The target is a flavodoxin family protein from Oricola.

Target sequence: MPKCLVVYYSRTGHTEGVAKALADKLGADIDPIREPRKRRGFWEYWKSGREAFLGILPAIEPVSHDPADYDIVVLGSPVWASRPSTPMLAFLAAHKNELKAIACFVTLGGSGAQKTLQRMADAAGTPAFATFSATEGELRSGAWKDEFERFAGEIVRRA

Starting binder sequence: MEETKEYLEMAKKDLEIEKKMVEEAEEKDEKALKVLEEIIKIVEKALENPTKENLEKAIEEVQEIIKEANIKDYEINDRLFSVLLYMFMALVSQ

Co-folded model of the target and the binder:
Amino acid sequence: MPKCLVVYYSRTGHTEGVAKALADKLGADIDPIREPRKRRGFWEYWKSGREAFLGILPAIEPVSHDPADYDIVVLGSPVWASRPSTPMLAFLAAHKNELKAIACFVTLGGSGAQKTLQRMADAAGTPAFATFSATEGELRSGAWKDEFERFAGEIVRRA
Amino acid sequence: MEETKEYLEMAKKDLEIEKKMVEEAEEKDEKALKVLEEIIKIVEKALENPTKENLEKAIEEVQEIIKEANIKDYEINDRLFSVLLYMFMALVSQ
């Protein structure tokens, strides 16, 4: 199996559920992106989102595993207005051009998956070799599982 | 102007998706449904005449609705956050 790290941000648990399932399937290490606790209210996220759109990124806590040590980093984020979450943007800015190969996934309640996936790759500085998206409805119904298996298989074959 | 309308249409689309999910839930959250319907009307009005002044007023109105409603559901709150961000993106695109 390739040496693989799953890095994700999750506010509601949907992205976390996919990230954990993927890490278990791949035998990968896994790290959540964490924020300072005082920055979790709705109005702080609204302020942070405006700032991120204007180029000012929030503080995040360091992840436990150094992404530069991994052959593959899998990036997971919810979709926020056709963009990755602002904590994911902060992570990618901190590690731009340090990631050897990436795969990306998003979870969403609305729309904008493809633009978000492209923006994640752009922010990382390298194209994603595999992508995956699941709506909240697909996650609840189980309809995401066939595409999830295909995504995981693409990661395994990359090694 | 086309980017402005595109962002507002994305906000409306996301609101309509969330409204449908709330309507179809086993336990309907009537307060959330009313909030979503009010915000849809505000976005629709902004789409008709998306001037900077109208977008600023629309954003302020949506912020007040969200503050007064104090919705606790994280998925609804994430949708409302995305909608506000789309409206901000529309404003900045003027």

All structures and effects on binding described here are computed predictions, not measurements.

## Step 1

Problem: The starting binder is the template, the design to beat. What does F88→K in its helix 4 do?

Solution: Predicted affinity falls sharply. F88 lies against target W46, R50, F53 and L54, and the variant has no reliable placement. Lysine probably suits neither this largely hydrophobic patch nor R50's positive charge.

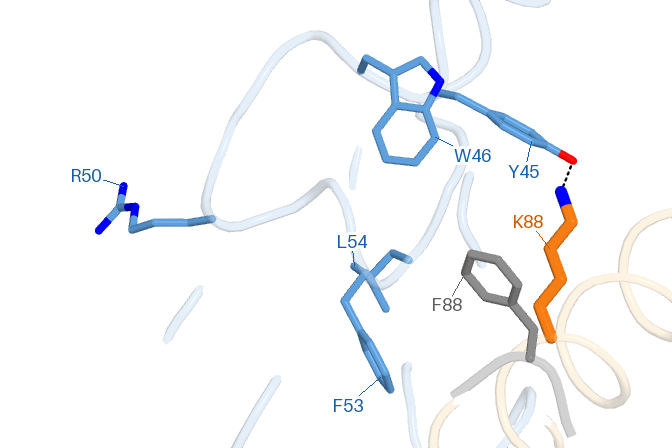
F88→K near target W46, R50 and F53, with the old side chain gray, the new one orange and target residues blue. These views use one predicted model apiece and draw its polar contacts as dashes; the text follows the consensus of the predictions, so the two can differ.

## Step 2

Problem: How does the binder fare with R79→Q in helix 4?

Solution: The edit is predicted to be very harmful. R79 rests on target G109, whereas the glutamine variant docks uncertainly. Arginine's reach, or its charge near target E136, may matter.

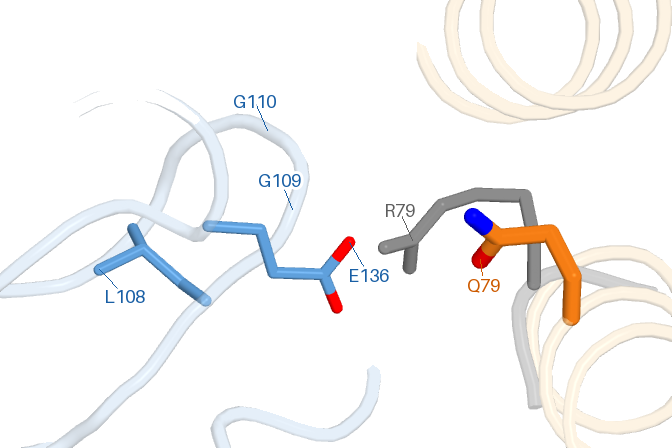
R79→Q beside target G109, G110 and E136.

## Step 3

Problem: What follows from F81→W in the binder's helix 4?

Solution: The modelled interface deteriorates greatly. F81 nestles among target F42, Y45, W46 and W80. Tryptophan yields no dependable pose, perhaps because it overfills this aromatic pocket.

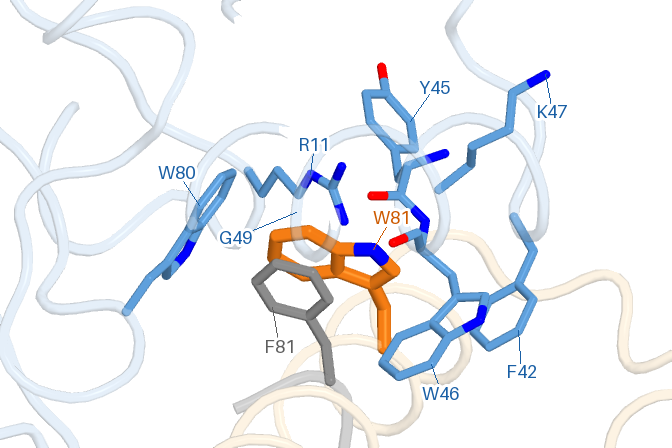
F81→W among target F42, Y45, W46 and W80.

## Step 4

Problem: What if the binder takes R79→V and F88→M together?

Solution: The pair is predicted to diminish binding severely, leaving no trustworthy complex. Valine lacks the reach of the arginine that meets target G109, and methionine lacks the ring that meets target W46 and F53. Either or both could be responsible.

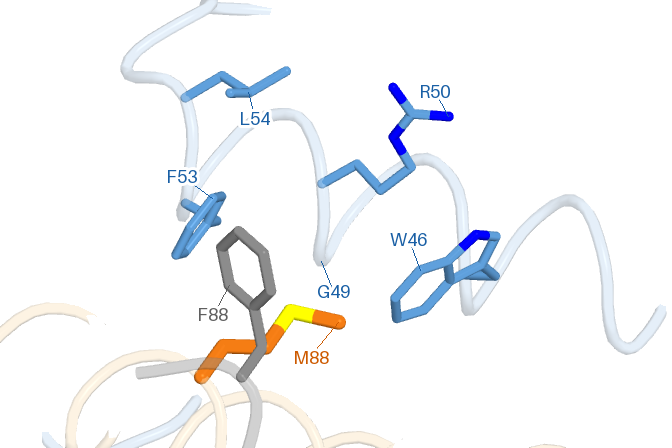
F88→M near target W46, R50 and F53.

## Step 5

Problem: How do D78→E and M89→Y, both in the binder's helix 4, fare together?

Solution: Predicted affinity rises, and both edits enter the template. D78 forms a salt bridge with target R11; the longer E78 instead touches and hydrogen-bonds to target W80, despite the like charge of target E136 nearby. Y89 keeps methionine's contacts with target F53 and R83 and adds target A81. Either the new bond or the broader ring could explain the gain.

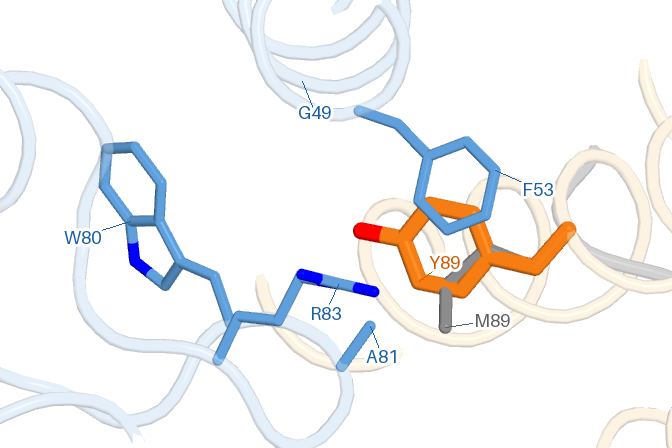
M89→Y near target F53, A81 and R83.

## Step 6

Problem: What is the effect of L85→V in the binder's helix 4?

Solution: It is predicted to be highly damaging. L85 fits against target W46, G49 and A81, while the variant finds no convincing position. Valine may be the wrong shape to reach into the space beside the glycine.

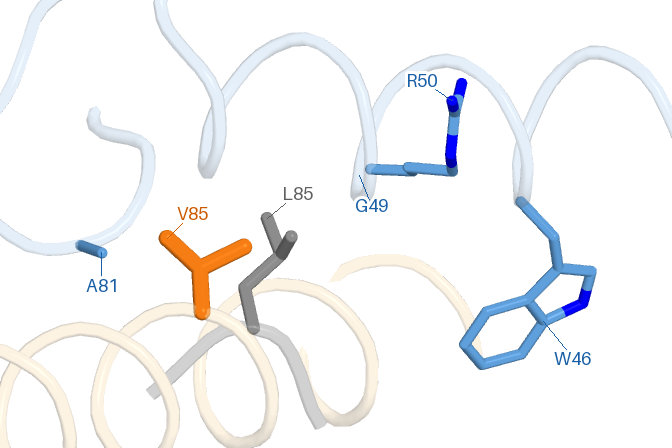
L85→V near target W46, G49 and A81.

## Step 7

Problem: And L85→I at the same binder position?

Solution: Predicted affinity again drops steeply, with docking unresolved. Isoleucine matches leucine's size but, like valine, branches next to the backbone. The fit against target W46, G49 and A81 therefore seems to depend on shape as well as hydrophobicity.

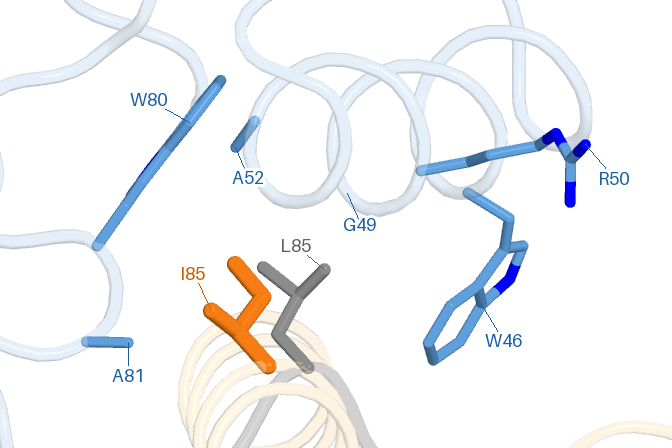
L85→I near target W46, G49 and A81.

## Step 8

Problem: What does Y86→L in the binder's helix 4 do?

Solution: The modelled interface deteriorates badly, and no pose is credible. Y86 leans on target A81 and S82, hydrogen-bonding to that serine's backbone and side chain. Leucine offers neither ring nor hydroxyl, which plausibly explains the loss.

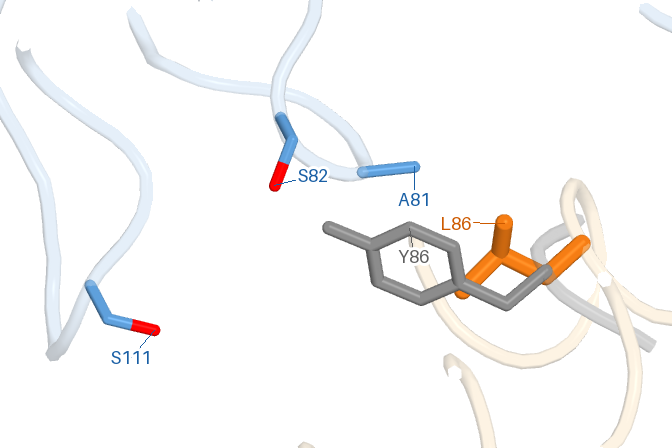
Y86→L beside target A81 and S82.

## Step 9

Problem: What happens when the binder combines Q63→G in helix 3 with L85→Q?

Solution: The combination is predicted to be very harmful, and the binder's placement becomes doubtful. Glycine removes the side chain touching target W43 and may loosen the helix. Glutamine brings polarity to leucine's hydrophobic seat by target W46. Their effects cannot be separated.

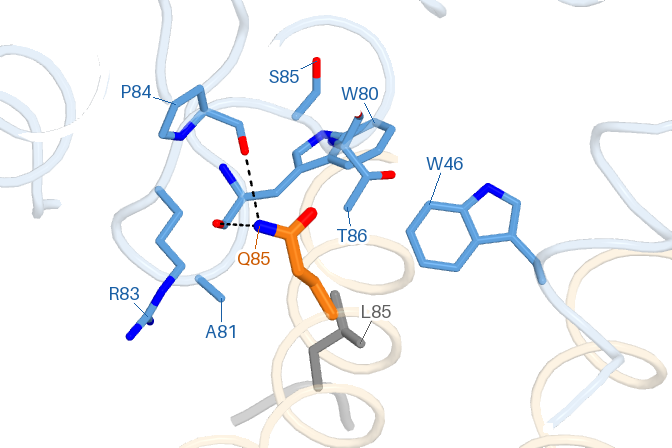
L85→Q near target W46, W80 and A81.

## Step 10

Problem: How does the binder respond to Q63→W alone?

Solution: This edit is predicted to diminish binding greatly. Q63 touches target W43, but tryptophan gives no settled complex. Its bulky ring may crowd the target's own aromatics.

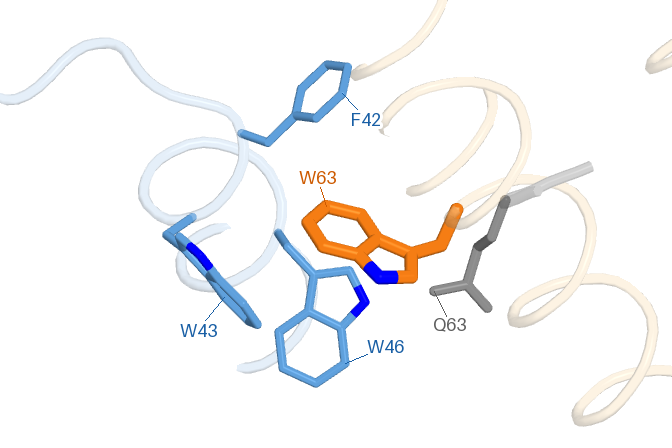
Q63→W near target F42, W43 and W46.

## Step 11

Problem: What comes of S82→F in the binder's helix 4?

Solution: Predicted affinity plunges, with no reliable docking. Binder S82 sits against target A81 and hydrogen-bonds to its backbone. Phenylalanine cannot make that bond and is probably too large for so close an approach.

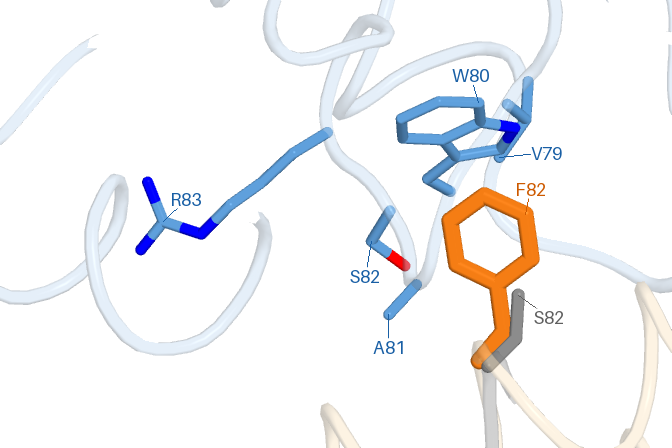
S82→F, with the variant laid onto the earlier design's pose, near target W80, A81 and S82.

## Step 12

Problem: What about I17→H in the binder's helix 1?

Solution: The edit is predicted to be severely damaging. I17 covers target G110, and the variant's pose is uncertain. A polar ring may sit less well on this glycine loop than an aliphatic side chain.

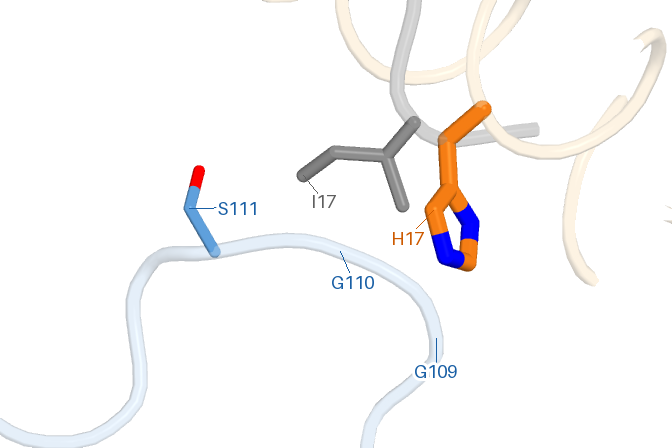
I17→H beside target G109, G110 and S111.

## Step 13

Problem: What does N77→Q in the binder's helix 4 do?

Solution: The edit is predicted to be helpful and joins the template. Q77 retains asparagine's contact with target F42 and adds a hydrogen bond to target R11, presumably through its extra length. Elsewhere, binder Q63 now touches and hydrogen-bonds to target W46, and binder E75 meets target T12.

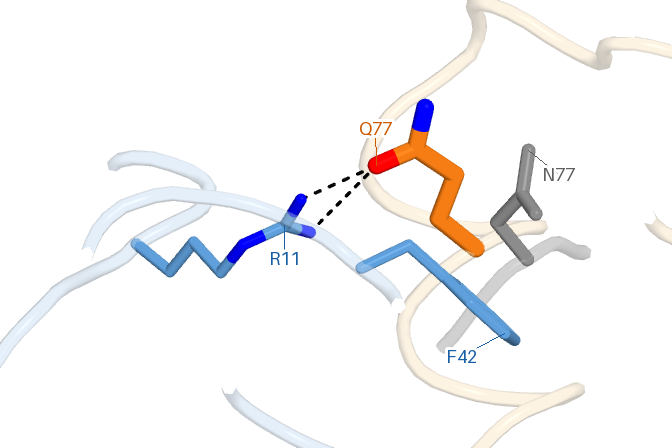
N77→Q beside target R11 and F42.

## Step 14

Problem: How does L84→Q in the binder's helix 4 fare?

Solution: The modelled interface deteriorates markedly. L84 contacts target F42 and W46; Q84 stays on W46 and hydrogen-bonds to its backbone but leaves F42. Binder D14 and Q63 also lose hydrogen bonds to target S111 and W46, respectively. New contacts, including a bond from binder R79 to target G109's backbone, apparently cannot compensate.

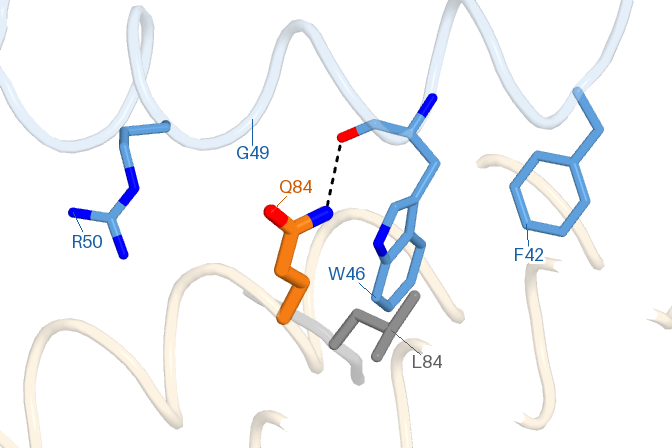
L84→Q near target F42 and W46.

## Step 15

Problem: What if the binder takes K13→P in helix 1 and K67→R in helix 3?

Solution: The pair is predicted to be harmful. R67 touches target W43 as lysine does, but P13 gives up lysine's contact with target S111. Binder D14 loses its G110 contact and a hydrogen bond to S111, and binder F81 leaves target R11, though binder E78 gains target T12. Proline may disturb helix 1, but neither edit is tested alone.

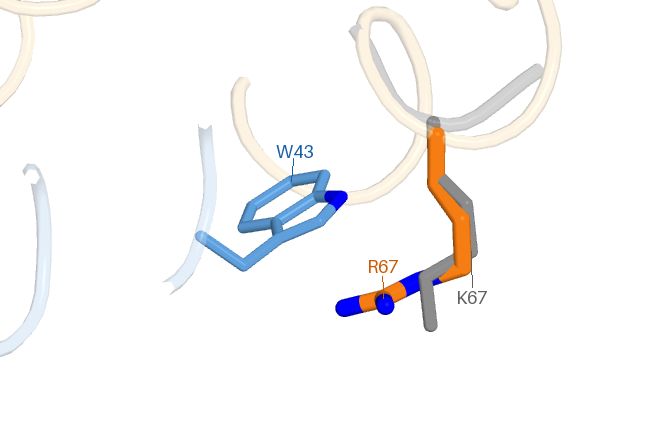
K67→R beside target W43.

## Step 16

Problem: What follows from F81→L in the binder?

Solution: It is predicted to boost binding and enters the template. F81 now contacts target R11, F42, Y45 and W80; L81 keeps Y45 and W80, drops R11 and F42, and gains W46. Together with the tryptophan result, this suggests the pocket prefers a more compact hydrophobic side chain.

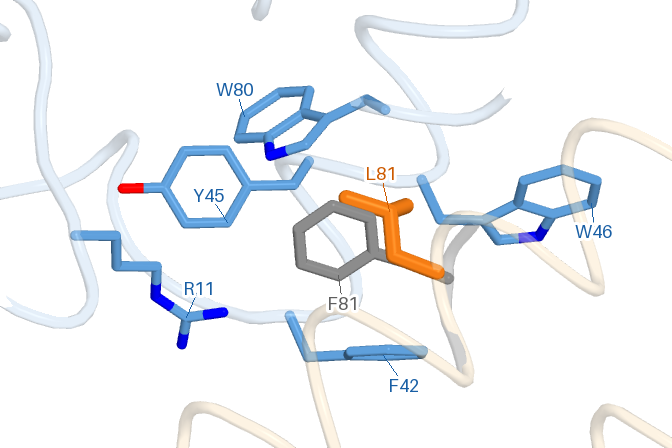
F81→L among target Y45, W46 and W80.

## What the target wants

The best design carries N77→Q, D78→E, F81→L and M89→Y. Its modelled interface is confident and far better than the starting one.

Final binder sequence: MEETKEYLEMAKKDLEIEKKMVEEAEEKDEKALKVLEEIIKIVEKALENPTKENLEKAIEEVQEIIKEANIKDYEIQERLLSVLLYMFYALVSQ

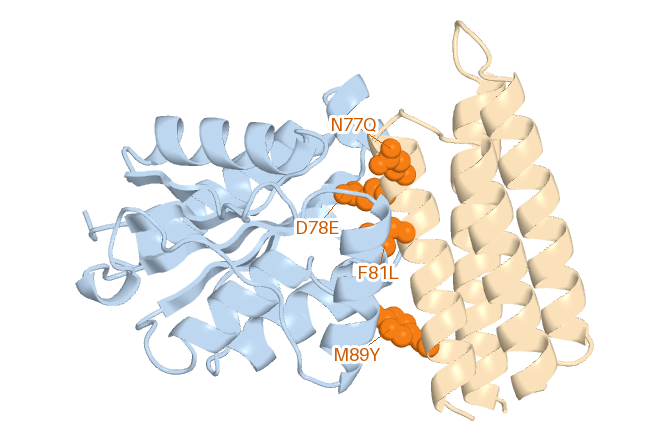
The final complex, with the target pale blue, the binder pale orange and side chains that differ from the start as orange spheres.

The predictions favor a binder whose helix 4 presents well-fitted hydrophobic side chains to the target's aromatic surface, from F42 to F53 and including W80: leucine at binder positions 81, 84 and 85, and phenylalanine at 88.

Around that core, they favor polar binder residues of suitable reach. Q77 bonds to target R11, R79 now forms a salt bridge with target E136, and the small S82 and aromatic Y86 bond to the target's A81–S82 loop. E78 and Y89, supported only as a pair, bond to target W80 and R83 in the final model. From the other helices, Q63 meets target W43 and W46, and I17 covers target G110.

The predictions argue against large rings at binder positions 63, 81 and 82, valine or isoleucine at 85, and polar replacements at 17, 84 and 88. They also disfavor giving up R79 or Y86 and, less certainly, placing proline in helix 1.